# Antibody substitutions against an HTH hxlR-type domain-containing protein

The target was an HTH hxlR-type domain-containing protein from Pseudomonadota.

Target sequence: MPCAADRLLRKLWGQWKTHVIYVLGEQQACRFGVLRRRIAGISPKVLTTRLRELEADGLVWREQENSIPPKVTYGLTKAGRAVHAVLKDIEQIDL

Starting antibody Fv, numbered sequentially along each chain: VH: EVQLVQSGAEVKKPGASVKVSCKASGYTNDNQDWYWVRQAPGQGLEWIGEILQALGITNFNEKFKSRATLTVDTSTSTAYLELSSLRSEDTAVYYCARDPVTYYWGQGTLVTVSS VL: DIQMTQSPSSLSASVGDRVTITCKASQNIENYLAWFQQKPGKAPKGLIYSATILRSGVPSRFSGSGSGTDFTLTISSLQPEDFATYYCQQDEDTPDTFGQGTKVEIK

Predicted structure:
């Protein structure tokens, strides 16, 4: 049986997932375009897939505005903010 | 369309327990957080606690920690708040909410505690 | 616990007035601040999240400002349907806490 840490790390697998969590943690909520500009090298298709995965895992929420054109905002759930705090601690480890 | 539907009003005697349900529909996945808030008659909003479902973590307002239980049945997309050892000051409307909290609230469940 | 203090507790205003409600946090909550409107007998309705971001479907006469400890909800031109009680809420730290509410009455 995977331990609790392994289960968390599996939710974070996939290129760019931790970058998305990091940007949303620092910006608190932002539009798709902001995320794309903040994550150098990510394609729109990959970003869309990573956001969908993070939403399915309960780490990101998504809200679409009924405007023309439609605007979509993303943010961290409280669970996602807890994961962001762990990632900040990992960043402090000098390897 | 996301919808949160709560169980009906309850009348309880002091010392009893109550269990309020909140059924979610319209989510494409069911790993989002759950929140519980109450409002006594003529009073403001008071946060009771939360389930961070993705992490399996439950947090409570210290005021309720010894008497409250939060659970989720994932097969029915239904969350439950159970509050034991009821007192008259527990008379309130109980709300569930889900992420993003500003967007999805249940209709509320009135719980009345009286002799 | 982070205390949220709203001012005023109540106010009376006329249709068309500019209304300002303030909310002060007892410590820095960055912009983890939401504003809610609640009408009698109804669940709260979200207006603003992240201190300044207007929820979809909320009229543009509502706006939020502030960060850190001092936050403001503004209604630029009060309408009859804006009679309600308004709450701020922080969710920067557990437990989440609400302001005591501001009741807005139409003259």
């Amino acid at each position: 049986m995977p331990c609790a840490a392994d289960r968390l790390l599996r939710k974070l697998w996939g290129q760019w997932k931790t970058h998305v969590i990091y940007v949303l943690g620092e910006q608190q909520a932002c539009r798709f375009g902001v995320l794309r500009r903040r994550i150098a090298g990510i394609s729109p298709k990959v970003l869309t897939t990573r956001l969908r995965e993070l939403e399915a895992d309960g780490l990101v929420w998504r809200e679409q505005e009924n405007s023309i054109p439609p605007k979509v905002t993303y943010g961290l759930t409280k669970a996602g903010r807890a994961v962001h705090a762990v990632l900040k601690d990992i960043e402090q480890i000098d390897l | 369309e996301v919808q949160l539907v709560q169980s009906g009003a309850e009348v309880k005697k002091p010392g009893a327990s109550v269990k309020v349900s909140c059924k979610a529909s319209g989510y494409t996945n069911d790993n989002q957080d759950w929140y519980w808030v109450r409002q006594a008659p003529g009073q403001g909003l008071e946060w009771i606690g939360e389930i961070l479902q993705a992490l399996g973590i439950t947090n409570f307002n210290e005021k309720f920690k010894s008497r409250a239980t939060l659970t989720v049945d994932t097969s029915t997309s239904t969350a439950y708040l159970e509050l034991s050892s009821l007192r008259s000051e527990d008379t309130a409307v109980y709300y569930c909410a889900r992420d993003p909290v500003t967007y999805y609230w249940g209709q509320g469940t009135l719980v009345t505690v009286s002799s | 616990d982070i205390q949220m203090t709203q001012s005023p507790s109540s106010l009376s205003a006329s249709v068309g007035d500019r209304v300002t409600i303030t909310c002060k946090a007892s410590q820095n909550i960055e912009n983890y601040l939401a504003w809610f409107q609640q009408k009698p007998g109804k669940a709260p309705k979200g207006l603003i999240y992240s201190a300044t971001i207007l929820r979809s479907g909320v009229p543009s006469r509502f706006s939020g400002s502030g960060s850190g400890t001092d936050f403001t909800l503004t209604i630029s031109s009060l309408q009859p349907e804006d009679f309600a009680t308004y709450y701020c809420q922080q969710d920067e730290d557990t437990p989440d806490t609400f302001g005591q509410g501001t009741k807005v009455e139409i003259k």

All structures and binding effects described here were computed, and none is an experimental measurement.

## 1. Heavy Pro100 and light Tyr32

Changing heavy proline 100 to tyrosine and light tyrosine 32 to phenylalanine left predicted affinity about level with the parent (the best design so far), which was retained. In CDR-H3, Tyr100 kept proline's contact with target Trp61 and also reached Lys78. In CDR-L1, Phe32, lacking the hydroxyl, still met target Arg81 but lost Gln28. Gains and losses may have cancelled.

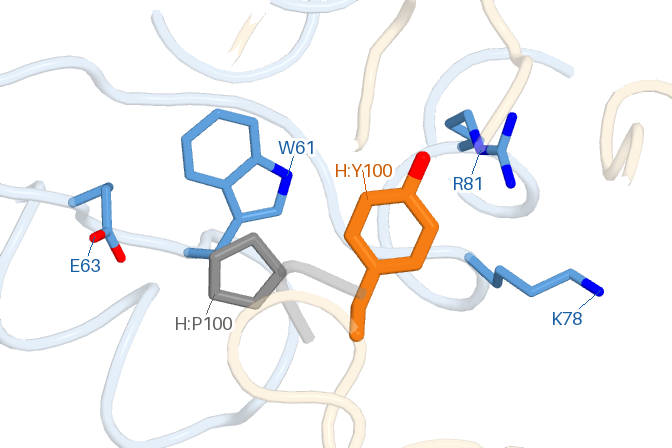
Heavy proline 100 to tyrosine with target Trp61, Glu63, Lys78 and Arg81; close-ups show old side chains in gray, new in orange and target residues in blue. Only one of the repeated predictions is pictured each time, with dashes for its possible hydrogen bonds; the description keeps to bonds found in a majority of the models.

## 2. Heavy Tyr103

With heavy tyrosine 103 changed to arginine, predicted affinity was higher, and this design became the parent. The CDR-H3 tyrosine had rested against Glu63, on a target strand. Arginine preserved that contact and added a salt bridge, so charge pairing probably explains the gain. Heavy Val101 also came against target Trp61.

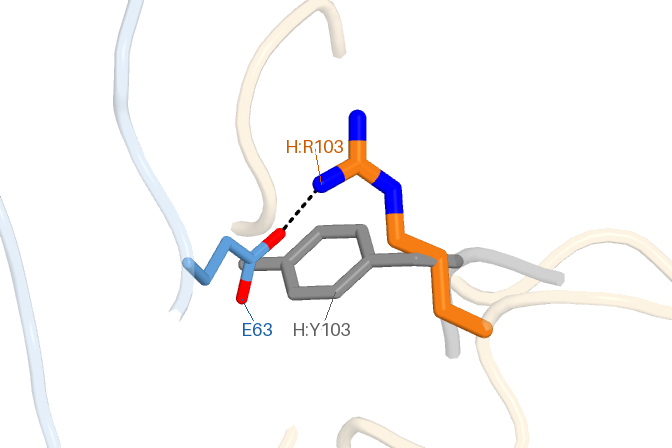
Heavy tyrosine 103 to arginine with target Glu63.

## 3. Heavy Gly56 and Thr58

Heavy glycine 56 to arginine, with heavy threonine 58 to isoleucine, made little difference to predicted affinity, and the parent stood. Neither CDR-H2 position had contacted the target consistently. Ile58 still did not, while Arg56 reached target Arg7, where like charges may have offset the added contact.

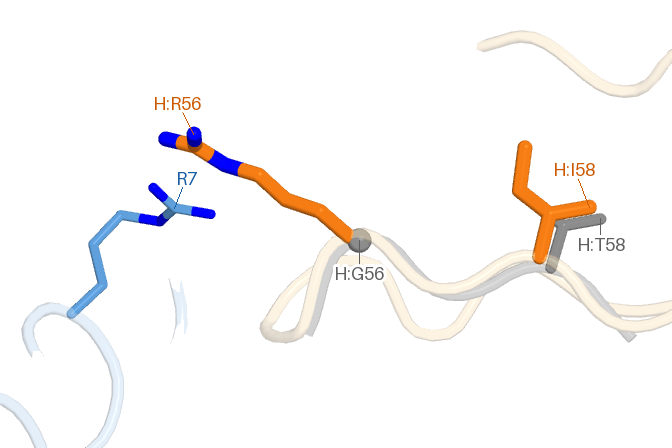
Heavy glycine 56 to arginine and threonine 58 to isoleucine with target Arg7.

## 4. Light Tyr49 and Asp96

Light tyrosine 49 to histidine and light aspartate 96 to glycine gave similar predicted affinity and were not kept. At framework position 49, histidine maintained the contact with target Trp61 and added a hydrogen bond to Glu63. Glycine removed a CDR-L3 salt bridge to target Lys78, and heavy Asp33 and Tyr35 also lost hold of that residue. One substitution may have compensated for the other.

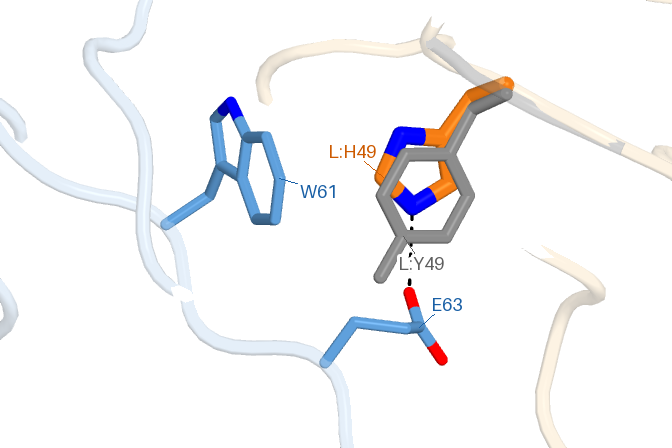
Light tyrosine 49 to histidine with target Trp61 and Glu63, the old binder superimposed on the new pose.

## 5. Light Tyr32 and Arg55

The design combining light tyrosine 32 to leucine with light arginine 55 to leucine was expected to be a much weaker binder and was discarded. Leu32 retained target Arg81 but lost Gln28. In CDR-L2, Leu55 only grazed target Glu63, with which arginine had formed a salt bridge. Since Phe32 had also lost Gln28 without an overall penalty, the missing bridge was the likelier cause, although neither substitution was tested alone.

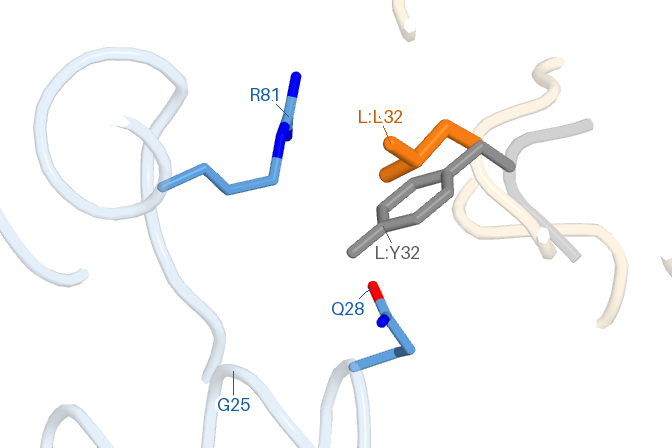
Light tyrosine 32 to leucine with target Gly25, Gln28 and Arg81.

## 6. Light Glu30

Predicted affinity was essentially unchanged by light glutamate 30 to lysine, so the parent remained. This CDR-L1 position went from brushing Gln28, in a target loop, to lying against it. Glutamine is uncharged, which may explain why reversing the charge mattered little.

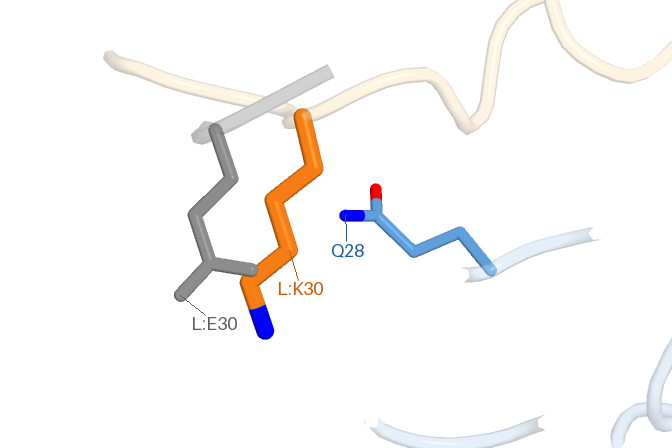
Light glutamate 30 to lysine with target Gln28.

## 7. Heavy Asn31

Heavy asparagine 31 to tyrosine lowered predicted affinity and was rejected. The CDR-H1 asparagine had hydrogen-bonded to the backbone of Ala56 and touched Asp57, both in a target helix. Tyrosine instead met target Trp61 and bonded to the Arg62 backbone, while heavy Asn29 and Gln32 lost contacts with the helix. The larger ring apparently displaced the loop from a site that suited a compact polar residue.

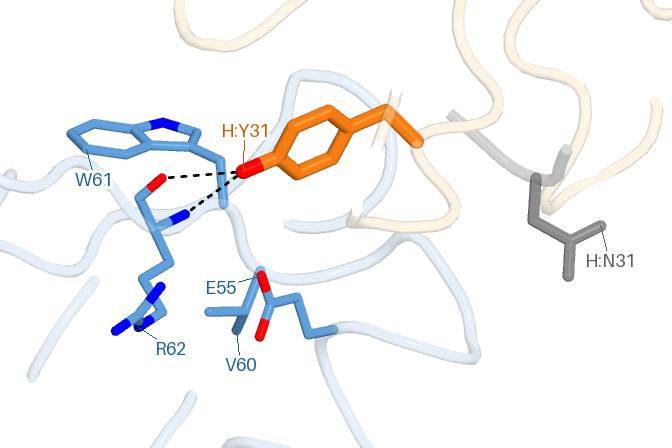
Heavy asparagine 31 to tyrosine with target Glu55, Val60, Trp61 and Arg62, the old binder superimposed on the new pose.

## 8. Light Glu30 and Asp91

Light glutamate 30 to lysine, paired with light aspartate 91 to tyrosine, was expected to yield a stronger binder, and both entered the new parent. Lys30 had only marginal contact with target Gln28. In CDR-L3, Tyr91 kept the hydrogen bond from its backbone to target Arg81 but gave up the salt bridge to Arg81 and the contact with Lys78. Because Lys30 alone had been neutral, tyrosine was probably responsible, although its contacts do not explain the gain.

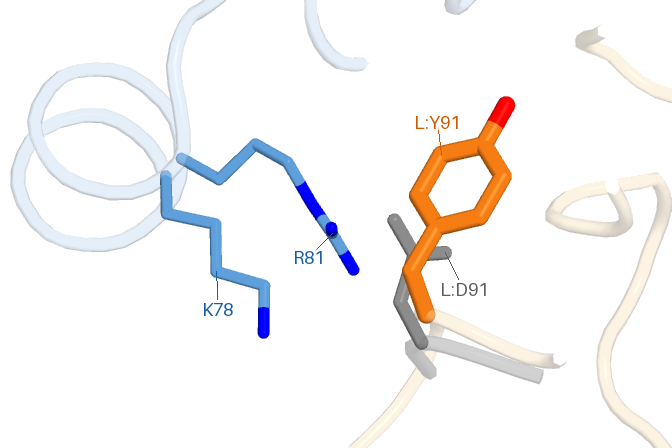
Light aspartate 91 to tyrosine with target Lys78 and Arg81.

## 9. Heavy Gly56

On its own, heavy glycine 56 to arginine left predicted affinity comparable and was not adopted. Where glycine had made no stable contact, arginine again lay against target Arg7. As in trial 3, repulsion may have cancelled any benefit from packing.

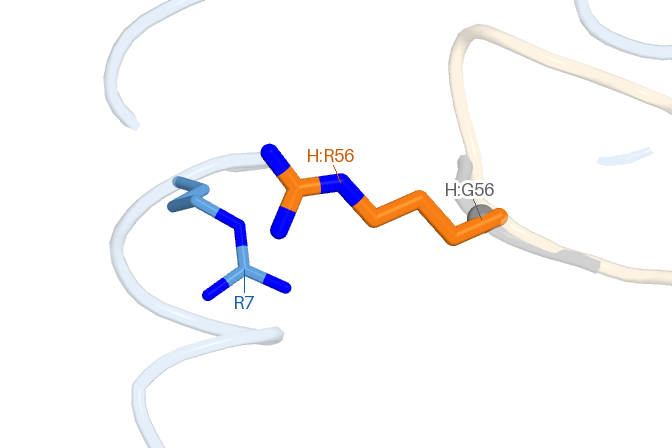
Heavy glycine 56 to arginine with target Arg7.

## 10. Heavy Asp33 and Glu50

After heavy aspartate 33 to glutamate and heavy glutamate 50 to asparagine, predicted affinity was far lower, and the pair was dropped. In the parent, Asp33 of CDR-H1 had hydrogen-bonded to the backbone of target Lys78, and Glu50 of CDR-H2 had formed a salt bridge with its side chain. The variant could not be placed reliably on the target, so its contacts were unknown. Lengthening one acid and neutralizing the other plausibly disrupted the site holding Lys78.

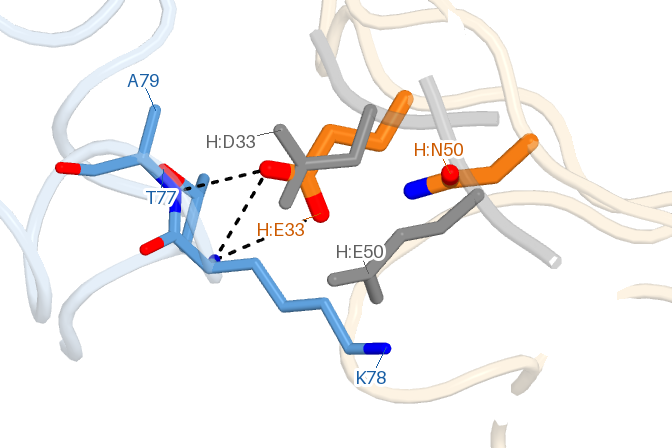
Heavy aspartate 33 to glutamate and glutamate 50 to asparagine with target Thr77, Lys78 and Ala79.

## 11. Light Glu92

Light glutamate 92 to asparagine had no clear effect on predicted affinity, leaving the parent in place. Both residues hydrogen-bonded to target Arg81 through their own CDR-L3 backbone, an interaction that needs no side-chain charge.

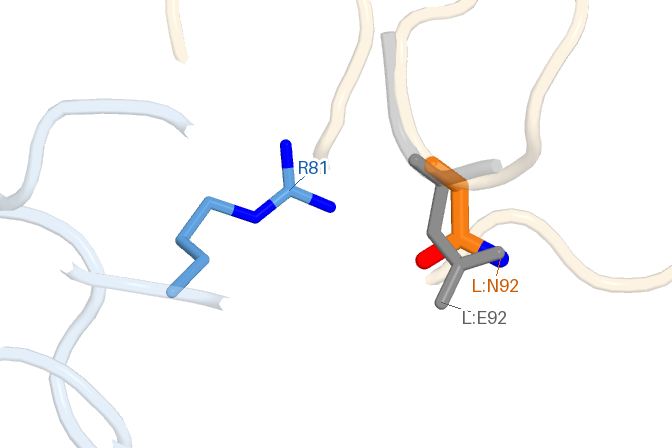
Light glutamate 92 to asparagine with target Arg81.

## 12. Light Tyr32

With light tyrosine 32 changed to arginine, the design was expected to bind about as well as the parent, which was kept. Arginine preserved both contacts, with target Gln28 and Arg81, but brought a positive charge close to the latter. A new salt bridge between light Glu92 and target Arg81 may have balanced the repulsion.

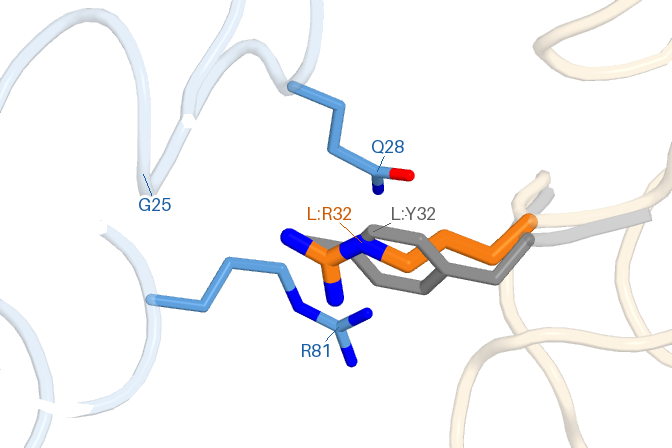
Light tyrosine 32 to arginine with target Gly25, Gln28 and Arg81.

## 13. Light Tyr91 and Thr94

Light tyrosine 91 to aspartate and light threonine 94 to leucine produced a design expected to be a weaker binder, which was set aside. Asp91 recovered the salt bridge to target Arg81 and the contact with Lys78, while CDR-L3 position 94 only skimmed Lys78 before and after. Heavy Gln32, Asp33 and Val101 each lost a target contact. The result agreed with the preference for tyrosine in trial 8, although Leu94 may have contributed.

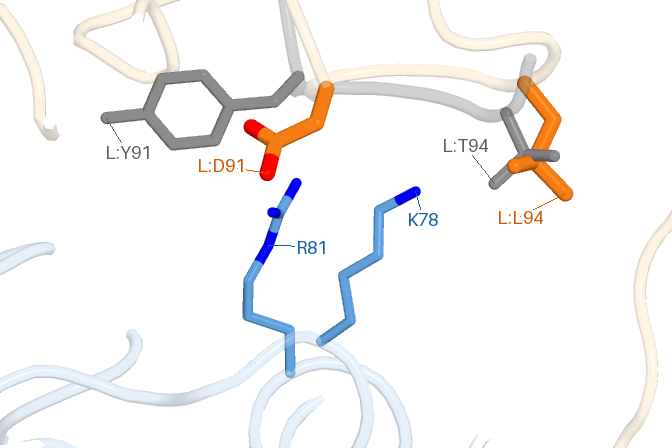
Light tyrosine 91 to aspartate and threonine 94 to leucine with target Lys78 and Arg81.

## 14. Light Glu92

Predicted affinity held steady with light glutamate 92 to aspartate, and the parent was unchanged. The shorter acid kept the backbone hydrogen bond and added a salt bridge to target Arg81, while light Asn31 lost its hydrogen bond to Gln28. Again, pairing a charge with Arg81 brought no net benefit.

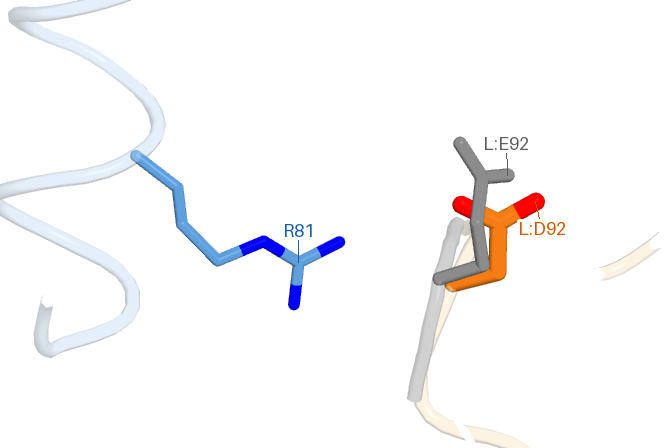
Light glutamate 92 to aspartate with target Arg81.

## 15. Heavy Gly56 and light Ile53

Heavy glycine 56 to arginine, together with light isoleucine 53 to leucine, scarcely altered predicted affinity, and neither was carried forward. Arg56 once more added contact with the like-charged target Arg7. In CDR-L2, both isomers lay at the fringe of target Ala29, where their shape probably mattered little.

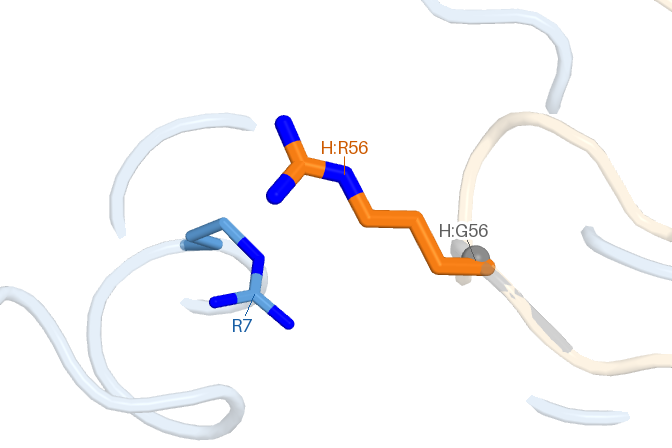
Heavy glycine 56 to arginine with target Arg7.

## 16. Heavy Pro100 and Val101

Heavy proline 100 to alanine and heavy valine 101 to asparagine gave roughly the parent's predicted affinity and were not retained. Alanine preserved the contact with target Trp61, whereas the polar Asn101 largely lost it. Light Ile53 gained contact with target Glu63, which may have compensated.

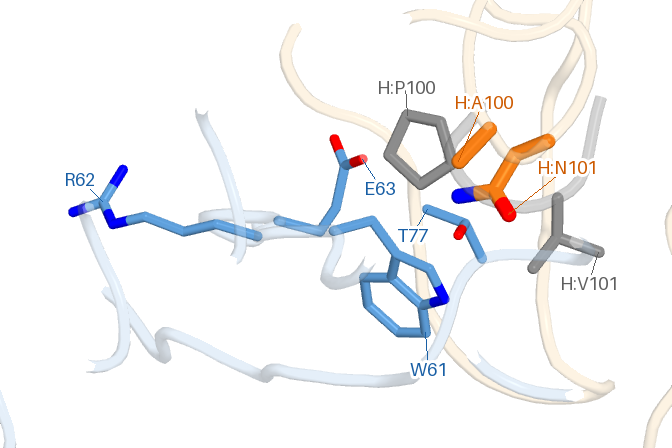
Heavy proline 100 to alanine and valine 101 to asparagine with target Trp61, Arg62, Glu63 and Thr77.

## The final design and the target's preferences

The best design came from trial 8 and carried heavy Arg103, light Lys30 and light Tyr91. Its predicted affinity was much higher than that of the starting antibody, and its interface was modelled with moderate confidence.

Final sequence: VH: EVQLVQSGAEVKKPGASVKVSCKASGYTNDNQDWYWVRQAPGQGLEWIGEILQALGITNFNEKFKSRATLTVDTSTSTAYLELSSLRSEDTAVYYCARDPVTRYWGQGTLVTVSS VL: DIQMTQSPSSLSASVGDRVTITCKASQNIKNYLAWFQQKPGKAPKGLIYSATILRSGVPSRFSGSGSGTDFTLTISSLQPEDFATYYCQQYEDTPDTFGQGTKVEIK

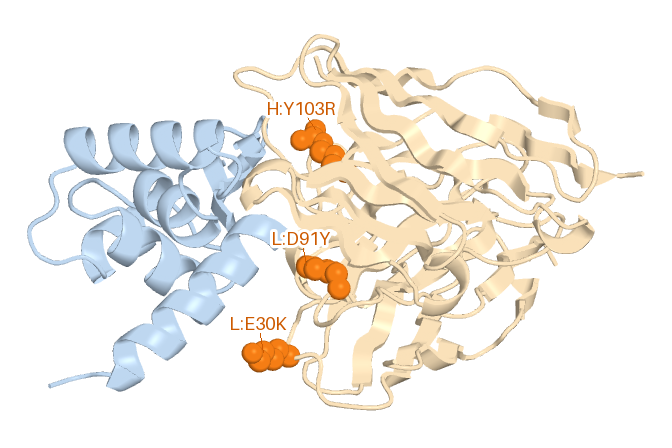
The final complex, with the target pale blue, the binder pale orange and side chains differing from the start as orange spheres.

The predictions favored positive charge around target Glu63, supplied by heavy Arg103 and probably also needed at light Arg55. Around target Lys78, they favored keeping the acidic heavy Asp33 and Glu50, although these were tested only together. Target Ala56 suited the compact hydrogen bonding of heavy Asn31. Target Trp61 was covered by heavy Pro100, heavy Val101 and light Tyr49, and accepted several alternatives in paired substitutions.

Near target Arg81, the predictions favored tyrosine over aspartate at light 91, while light 92 accepted acidic or amide side chains. Arginine at heavy 56 offered no advantage. The changes to avoid were a bulky ring at heavy 31, leucine at both light 32 and 55, and joint alteration of the two heavy-chain acids holding target Lys78.